Side-chain replacements in a nanobody directed at a DUF538 protein

The starting design is a 119-residue nanobody (VHH) that rests its three CDR loops against a helical stretch and neighbouring strands of a eukaryotic DUF538 domain-containing protein. All structures are predicted and all effects come from a computed interface score, with none confirmed by experiment. Residues are numbered sequentially along each chain, not by an antibody scheme.

Target: MALIADELRAKAEVYYGDDICQQCTQLLLKEAGLPNGLLPLKDLIECGYVQETGYVWLKQKKRVDHVFQSLGRLVSYGTEITGYAEKGRIKKVKGIKTRELMVWVPVEEIALDEPATGKLICKSIAGITRTFPASAFHIPEKENQKKNFAAPKPVVLMEGAPQVVKNN

Starting design: EVQLQESGGGLVQAGGSLRLSCAASGRTSRIYATGWFRQAPGKEREFVAEITGFFLTTYYADSVKGRFTISRDNAKNTVYLQMNSLKPEDTAVYYCAAKLLGDEDYTYWGQGTQVTVSS

Co-folded model of the target and the binder:
Amino acid sequence: MALIADELRAKAEVYYGDDICQQCTQLLLKEAGLPNGLLPLKDLIECGYVQETGYVWLKQKKRVDHVFQSLGRLVSYGTEITGYAEKGRIKKVKGIKTRELMVWVPVEEIALDEPATGKLICKSIAGITRTFPASAFHIPEKENQKKNFAAPKPVVLMEGAPQVVKNN
Amino acid sequence: EVQLQESGGGLVQAGGSLRLSCAASGRTSRIYATGWFRQAPGKEREFVAEITGFFLTTYYADSVKGRFTISRDNAKNTVYLQMNSLKPEDTAVYYCAAKLLGDEDYTYWGQGTQVTVSS
């Protein structure tokens, strides 16, 4: 059992309940540039994030087995999923397994191809590396989800503020 | 409910520096982004800088890029705006604002702090 130590919780942003945990998961995926359907989790109980290290955990009530139809791939998402999130990848993944031939093979890392080619690279513990189009993991957004990251024009900000281009 | 309080404004000569602070209190664990905006007399409020998300990504308006730096103190729920190489056109009331997790808009605003840059 992957226990979340009390010391780690003290350093983390922790959220409880499916609604907020699904929102956090979707925001993390979007910030990382990863497809929004990569983690089709259900009935989330708890999630956490340690900003300093990128460590993330997600707890769901039951294992979820999901078929990515366009790939014909069966993936198992355990009751506890952990990893280290950064832009473009999740490293040292635990709790996700993919079906290879006759066996379940743990996924170790999920990353966007570099330079950005629209492809996702999945590395398994057994040294198996697979490349997929990132679009295979995309779910069309519902109207509720369309409000996540848009910069709407609130009444407090003048007309120019929401239209100001952010520069990095 | 989140409350924001700016501090650190004042009068400074062109070329000088100031550091603004935005202290957050209340339900601060839900803050997803903190931004700085400014409004000069007779002008529209404009975006200055933002620190956002789980990776603390920073964004800047073109007019301040390279001169201003936004940062966050994890231990104090305080966001800073370090303003260097100040120009008279930077004169404005500076507001900090917060966007909560799941919101599309900045919904919490401070009362503002005056920055005046003399030539």

In CDR2, binder F54 lies against target C24, L27, L28, E31 and Y49, while binder F55 reaches target L28, E31, A32, A85, E86 and K87. Both hydrogen-bond to target E31 through the backbone, and F54 also does so to target Y49. Binder L56 and framework N74 meet target Q51, and binder T57 hydrogen-bonds to target K87. In CDR1, binder R30 rests on target I20, and binder Y32 covers target L27 and hydrogen-bonds to E31. From CDR3, binder L101 touches target I20, C24 and L27. Each design is built from and compared with the best so far, called the reference, which is initially the starting design.

Design 1 changes D to E at position 105 in CDR3, and predicted affinity is essentially unchanged. Binder D105 has no persistent contact, whereas the longer E105 reaches target L157. With a small repositioning, binder L101 exchanges target L27 for Y15. The charge is conserved and these differences bring no net benefit, so the reference stays.

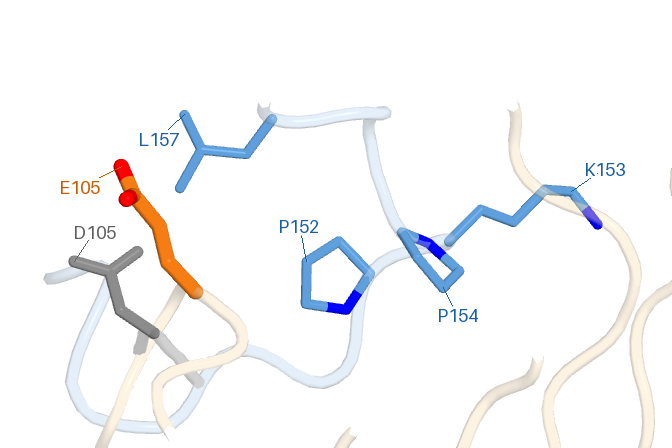
D to E at position 105 near target P152, K153, P154 and L157, with the old side chain gray, the new one orange and target residues blue. Throughout, dashed lines are the polar contacts of just the one model drawn; the description keeps to bonds found in a majority of the models.

Design 2 combines F to Y at position 55, L to V at position 56 and D to S at position 103, and is predicted to destabilize the complex severely. No reliable binding arrangement emerges. In the reference, binder F55 fills a partly nonpolar site around target L28, A32 and A85, L56 touches target Q51, and D103 has no regular partner. An added hydroxyl may be hard to accommodate at the F55 site, but the replacements cannot be assessed separately.

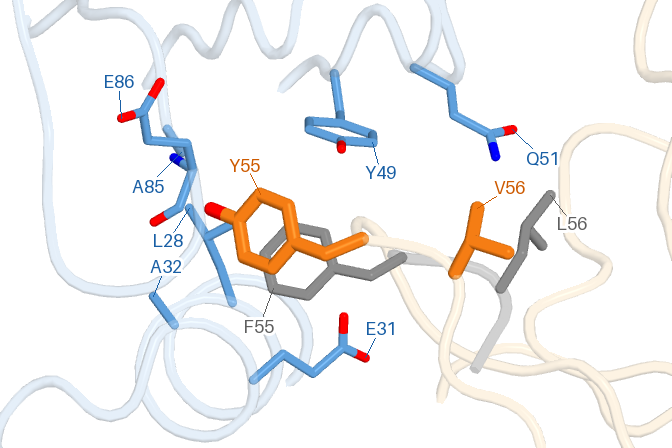
F to Y at position 55 and L to V at position 56, with target L28, E31, A32, Q51 and A85.

Design 3, T to L at position 52 in CDR2, is inferior by the score. Binder T52 makes no lasting contact, while L52 leans on target E31 and binder L101 gains target Y15. Placing a nonpolar group beside a carboxylate may carry a cost in this setting, although the contacts alone do not explain the decline.

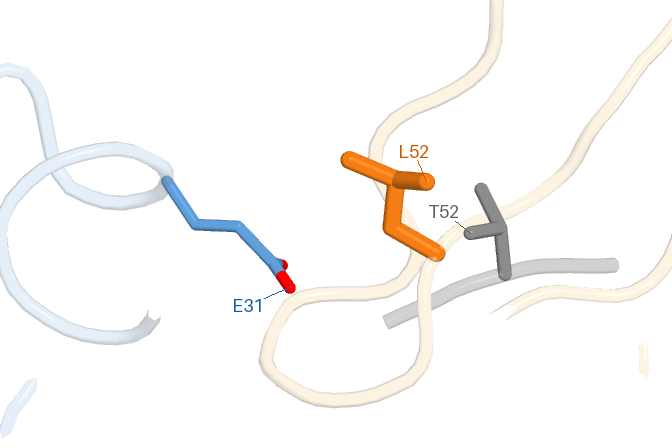
T to L at position 52 beside target E31.

Design 4 replaces R with Y at position 30 in CDR1, and predicted affinity increases. Both side chains lie against target I20, but an aromatic ring plausibly suits this aliphatic residue better than a flexible, charged arginine does. Binder L101 also moves from target L27 toward Y15, an exchange that brings no gain in design 1. This design becomes the reference, and Y30 is carried forward.

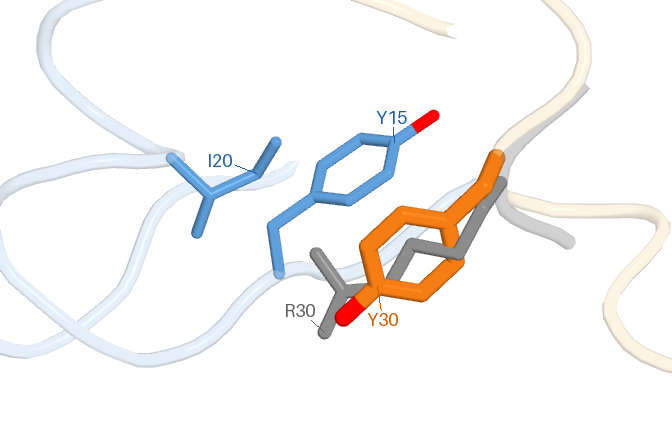
R to Y at position 30 with target Y15 and I20.

In design 5, G to N at position 102 in CDR3 is expected to hurt. Binder G102 grazes target Q23, whereas N102 only brushes target E141, N144 and Q145 in a different binding orientation. Glycine may provide the close approach or backbone freedom that this part of the loop needs.

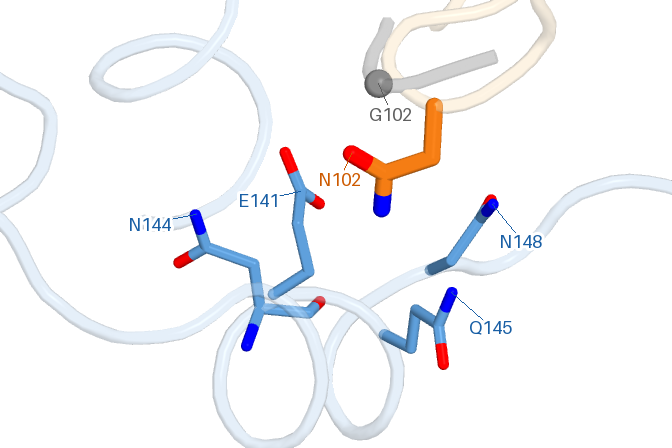
G to N at position 102 near target E141, N144, Q145 and N148, with the old binder superposed on the new pose.

Design 6 changes Y to R at position 32 in CDR1, and predicted affinity decreases. Binder R32 keeps the contact with target L27 but loses both the packing and the hydrogen bond with E31, and no salt bridge forms despite the opposite charges. Binder F54 also loses its packing against target E31, and binder L101 leaves target I20. A flat ring probably supports this part of the interface better than a long charged chain.

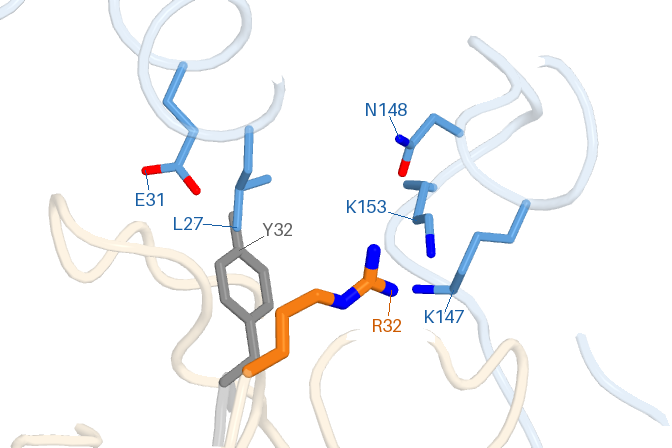
Y to R at position 32, with target residues including L27 and E31.

Design 7 introduces Y to E at position 32, F to N at position 54 and F to D at position 55. Predicted affinity falls sharply, and the binder cannot be placed with confidence. The rings that cover target L27, L28 and A32 are removed together, and acidic groups replace residues adjacent to target E31. Lost hydrophobic burial and charge repulsion are both likely, though their shares are unknown.

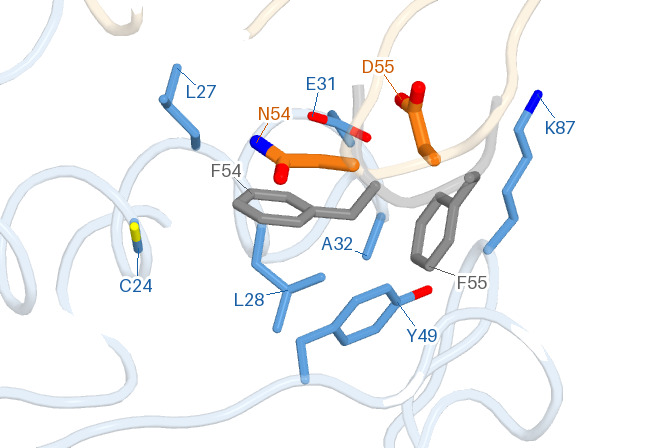
F to N at position 54 and F to D at position 55, overlaid on the earlier pose with target C24, L27, L28, E31, A32, Y49 and K87.

Design 8 carries Y to G at position 30, Y to H at position 32 and G to S at position 53, and is far inferior by the score. Binder G30 gives up target I20, H32 retains target L27 but not E31, and S53 only skims target E31, as the glycine does. Binder T52 now touches and hydrogen-bonds to target E31, without making up the difference. The loss of both CDR1 tyrosines is a reasonable explanation, but no single replacement is isolated.

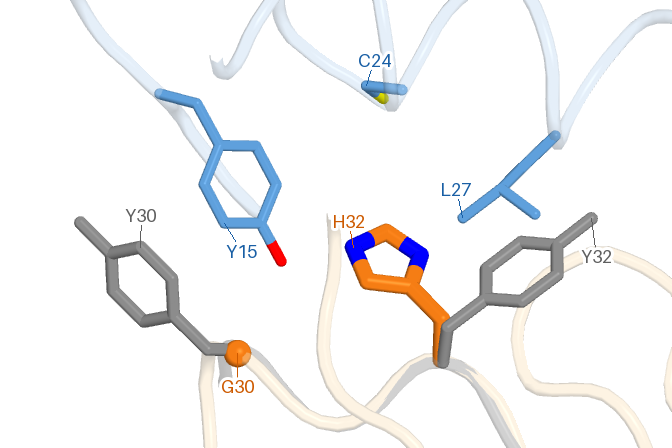
Y to H at position 32 and Y to G at position 30 near target Y15, C24 and L27, with the old binder superposed on the new pose.

Design 9, L to F at position 101 in CDR3, is predicted to destabilize the complex strongly. Binder L101 sits among target Y15, I20 and C24, but with F101 no dependable pose is found. Both residues are hydrophobic, which suggests that the larger, rigid ring does not fit the available space.

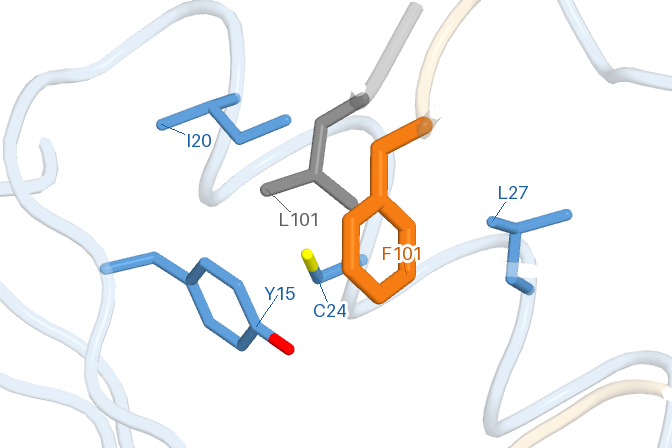
L to F at position 101 with target Y15, I20, C24 and L27.

Design 10, L to I at position 101, is predicted to stabilize the complex. Binder I101 touches the same target residues, Y15, I20 and C24, with the binder somewhat repositioned. The list of contacts therefore does not explain the gain. Isoleucine has the size of leucine but branches nearer the backbone, and may match a confined site more closely. This design becomes the reference, carrying Y30 and I101.

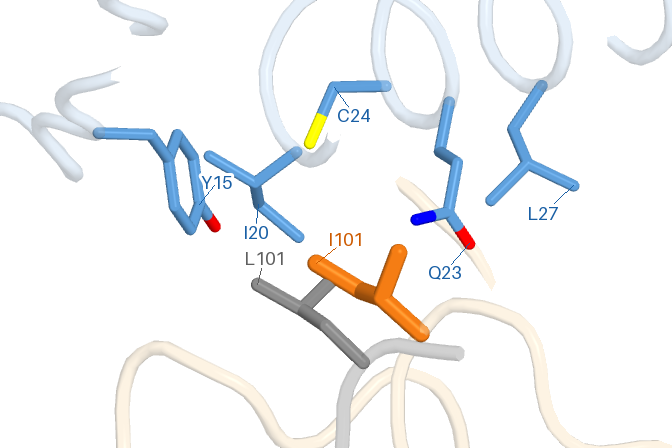
L to I at position 101 with target Y15, I20, Q23, C24 and L27.

Design 11 joins S to H at position 29, L to N at position 56 and T to E at position 57, and the combination is expected to hurt. Binder H29 keeps the serine's backbone hydrogen bond to target Y15 and adds packing there. Binder N56 still meets target Q51, and E57 turns a marginal contact with target K87 into a salt bridge. These apparent gains leave the decline unexplained, and show that a new ion pair does not guarantee a better design.

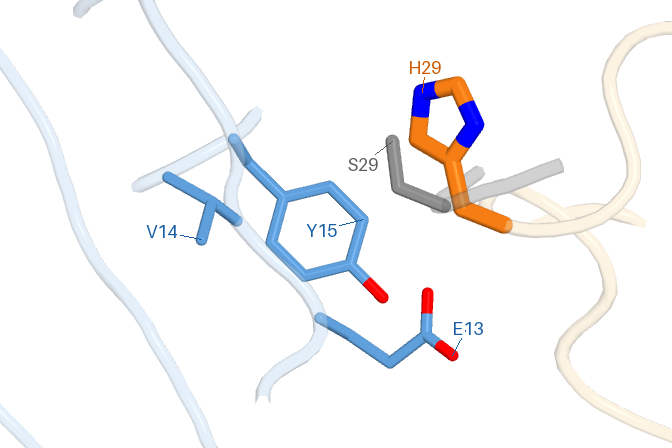
S to H at position 29 beside target E13, V14 and Y15.

Design 12 applies D to E at position 105 to the present reference, with no appreciable change in predicted affinity. Neither acid holds a consistent contact with the target here. The position appears peripheral, and the reference is retained.

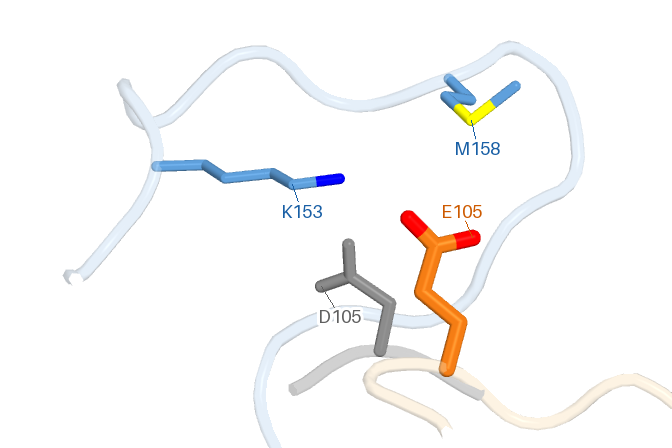
D to E at position 105 near target K153 and M158.

Design 13, T to S at position 57 in CDR2, is equivalent by the score. Binder S57 hydrogen-bonds to target K87, which T57 only just reaches in the reference, and binder framework residue F37 picks up target V156. An exposed hydrogen bond competes with water, which may be why it adds little. The replacement is not kept.

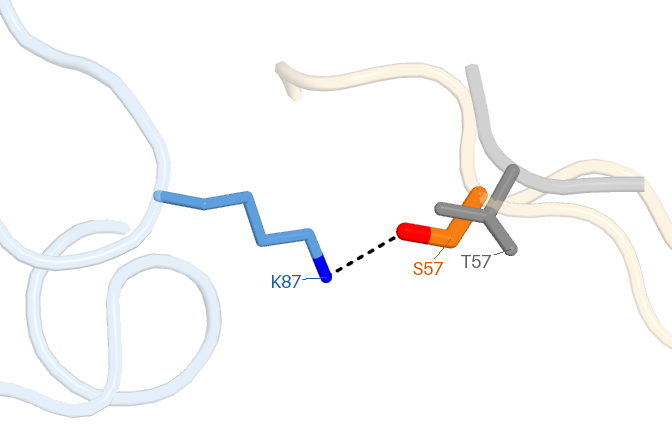
T to S at position 57 beside target K87.

With F to L at position 55 in design 14, predicted affinity decreases. Binder L55 preserves the backbone hydrogen bond to target E31 and most of the packing, but no longer reaches target A85. New hydrogen bonds from binder T52 to target E31 and from the binder G102 backbone to target Q23 do not compensate. The full phenyl ring seems necessary to fill this site.

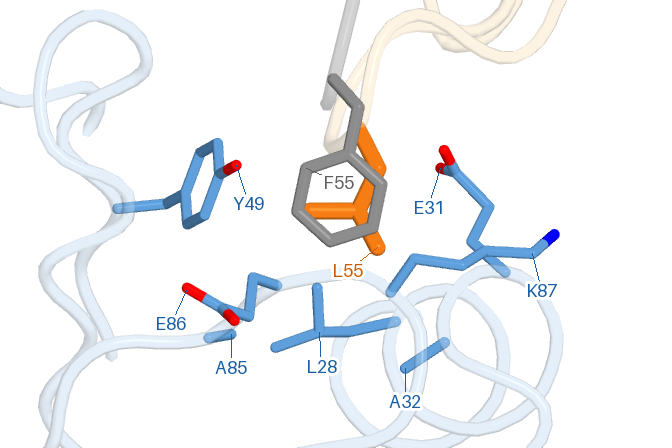
F to L at position 55 with target L28, E31, A32, Y49, A85, E86 and K87.

Design 15 combines G to H at position 53, F to I at position 54 and E to D at position 104, and is predicted to destabilize the complex. Binder I54 retains target L27, L28 and E31, but loses C24, Y49 and the backbone hydrogen bonds made by F54. Binder H53 only grazes target Q51, and D104 loses a faint contact with target P152. Binder Y32 and the F55 backbone also disengage from target E31, while binder T52 gains that residue and I101 gains target Q23. The changes around position 54 are the most evident loss, although its role is not tested alone.

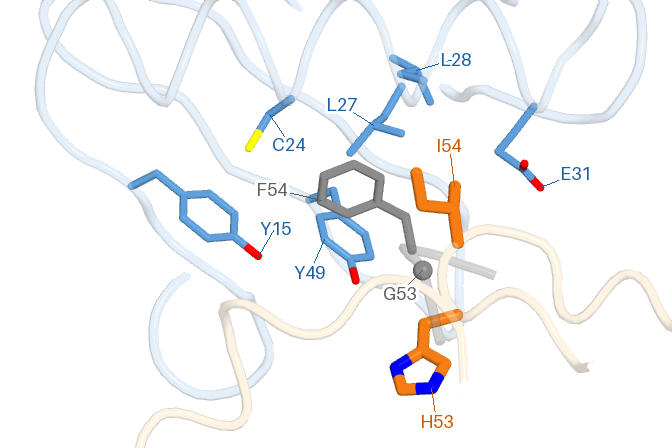
F to I at position 54 and G to H at position 53, with target Y15, C24, L27, L28, E31 and Y49.

Design 16 combines T to L at position 52, G to K at position 53 and D to E at position 105, and is superior by the score. Where binder G53 only skims target E31, K53 forms a salt bridge with target E13 and a hydrogen bond with Y15, both on strands. Binder L52 rests on target E31, and E105 remains without a partner. Binder S29 gains packing on target E13, the F54 backbone bonds to target Q51, and T57 bonds to target E31, while Y32 and F54 lose their packing on that glutamate.

In earlier backgrounds, L52 alone is unfavorable and E105 alone is neutral. The lysine is thus a plausible source of the gain, but it is never tested separately and may depend on its neighbour. All three replacements pass into the new reference.

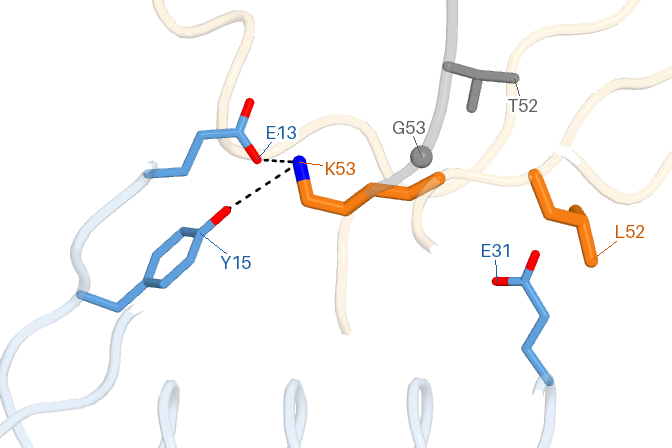
G to K at position 53 and T to L at position 52, with target E13, Y15 and E31.

Design 17 carries S to F at position 29, F to Y at position 54 and F to N at position 55, and is expected to hurt greatly. The prediction yields no trustworthy complex. In the reference, binder S29 lies against target E13 and Y15, and the two phenylalanines share target L28. Crowding at position 29, a buried hydroxyl at 54 and lost nonpolar surface at 55 could each contribute.

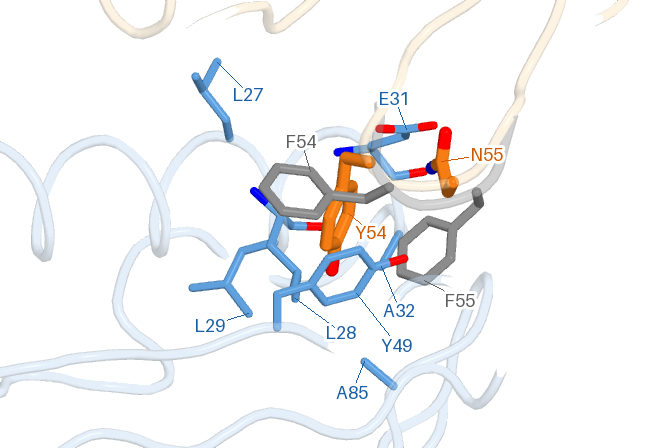
F to Y at position 54 and F to N at position 55, overlaid on the earlier pose with target L27, L28, E31, A32, Y49 and A85.

Design 18, Y to F at position 32, leaves predicted affinity about where it is. Binder F32 stays on target L27 but cannot make the tyrosine's hydrogen bond to target E31. Together with the decline on introducing arginine, this suggests that the ring matters more than the hydroxyl. The reference keeps Y32.

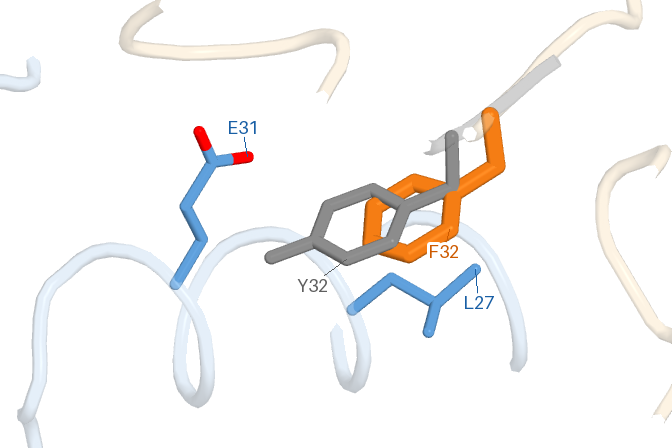
Y to F at position 32 with target L27 and E31.

The best design overall is design 16, which is far superior to the starting design by the score and has a confidently predicted interface. It carries R to Y at position 30, T to L at position 52, G to K at position 53, L to I at position 101 and D to E at position 105.

Final design: EVQLQESGGGLVQAGGSLRLSCAASGRTSYIYATGWFRQAPGKEREFVAEILKFFLTTYYADSVKGRFTISRDNAKNTVYLQMNSLKPEDTAVYYCAAKLIGDEEYTYWGQGTQVTVSS

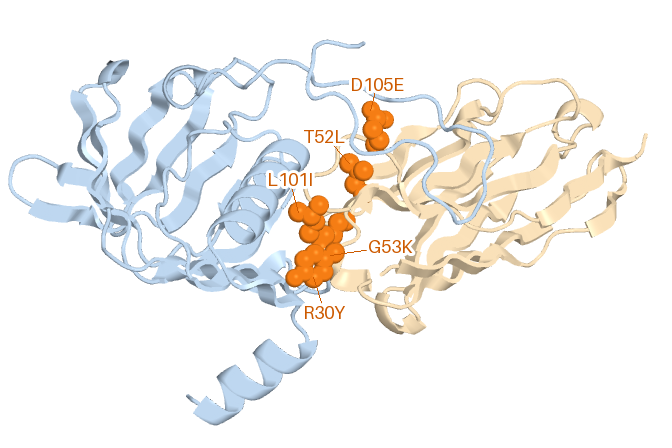
The final complex, with the target pale blue, the binder pale orange and side chains that differ from the start as orange spheres.

The predictions favor a binder that covers the target's nonpolar helical surface with closely fitted side chains. Binder F54 and F55 form the centre, spanning target L27, L28, A32, Y49 and A85 and making backbone hydrogen bonds to E31. Every design that alters either one fares worse, although only leucine at 55 is tested alone. Binder position 101 favors isoleucine against target Y15, I20 and C24, position 30 favors tyrosine over arginine beside target I20, and position 32 accepts tyrosine or phenylalanine on target L27. At the edge, binder K53 pairing with target E13 and Y15 is favored in the company of L52 and E105, while threonine or serine at 57 and either acid at 105 perform alike.

The predictions disfavor phenylalanine at binder position 101, asparagine in place of G102, arginine at 32, leucine at 52 on its own, and combinations that make the central rings polar. Extra hydrogen bonds or salt bridges are not expected to rescue a design that gives up this nonpolar fit.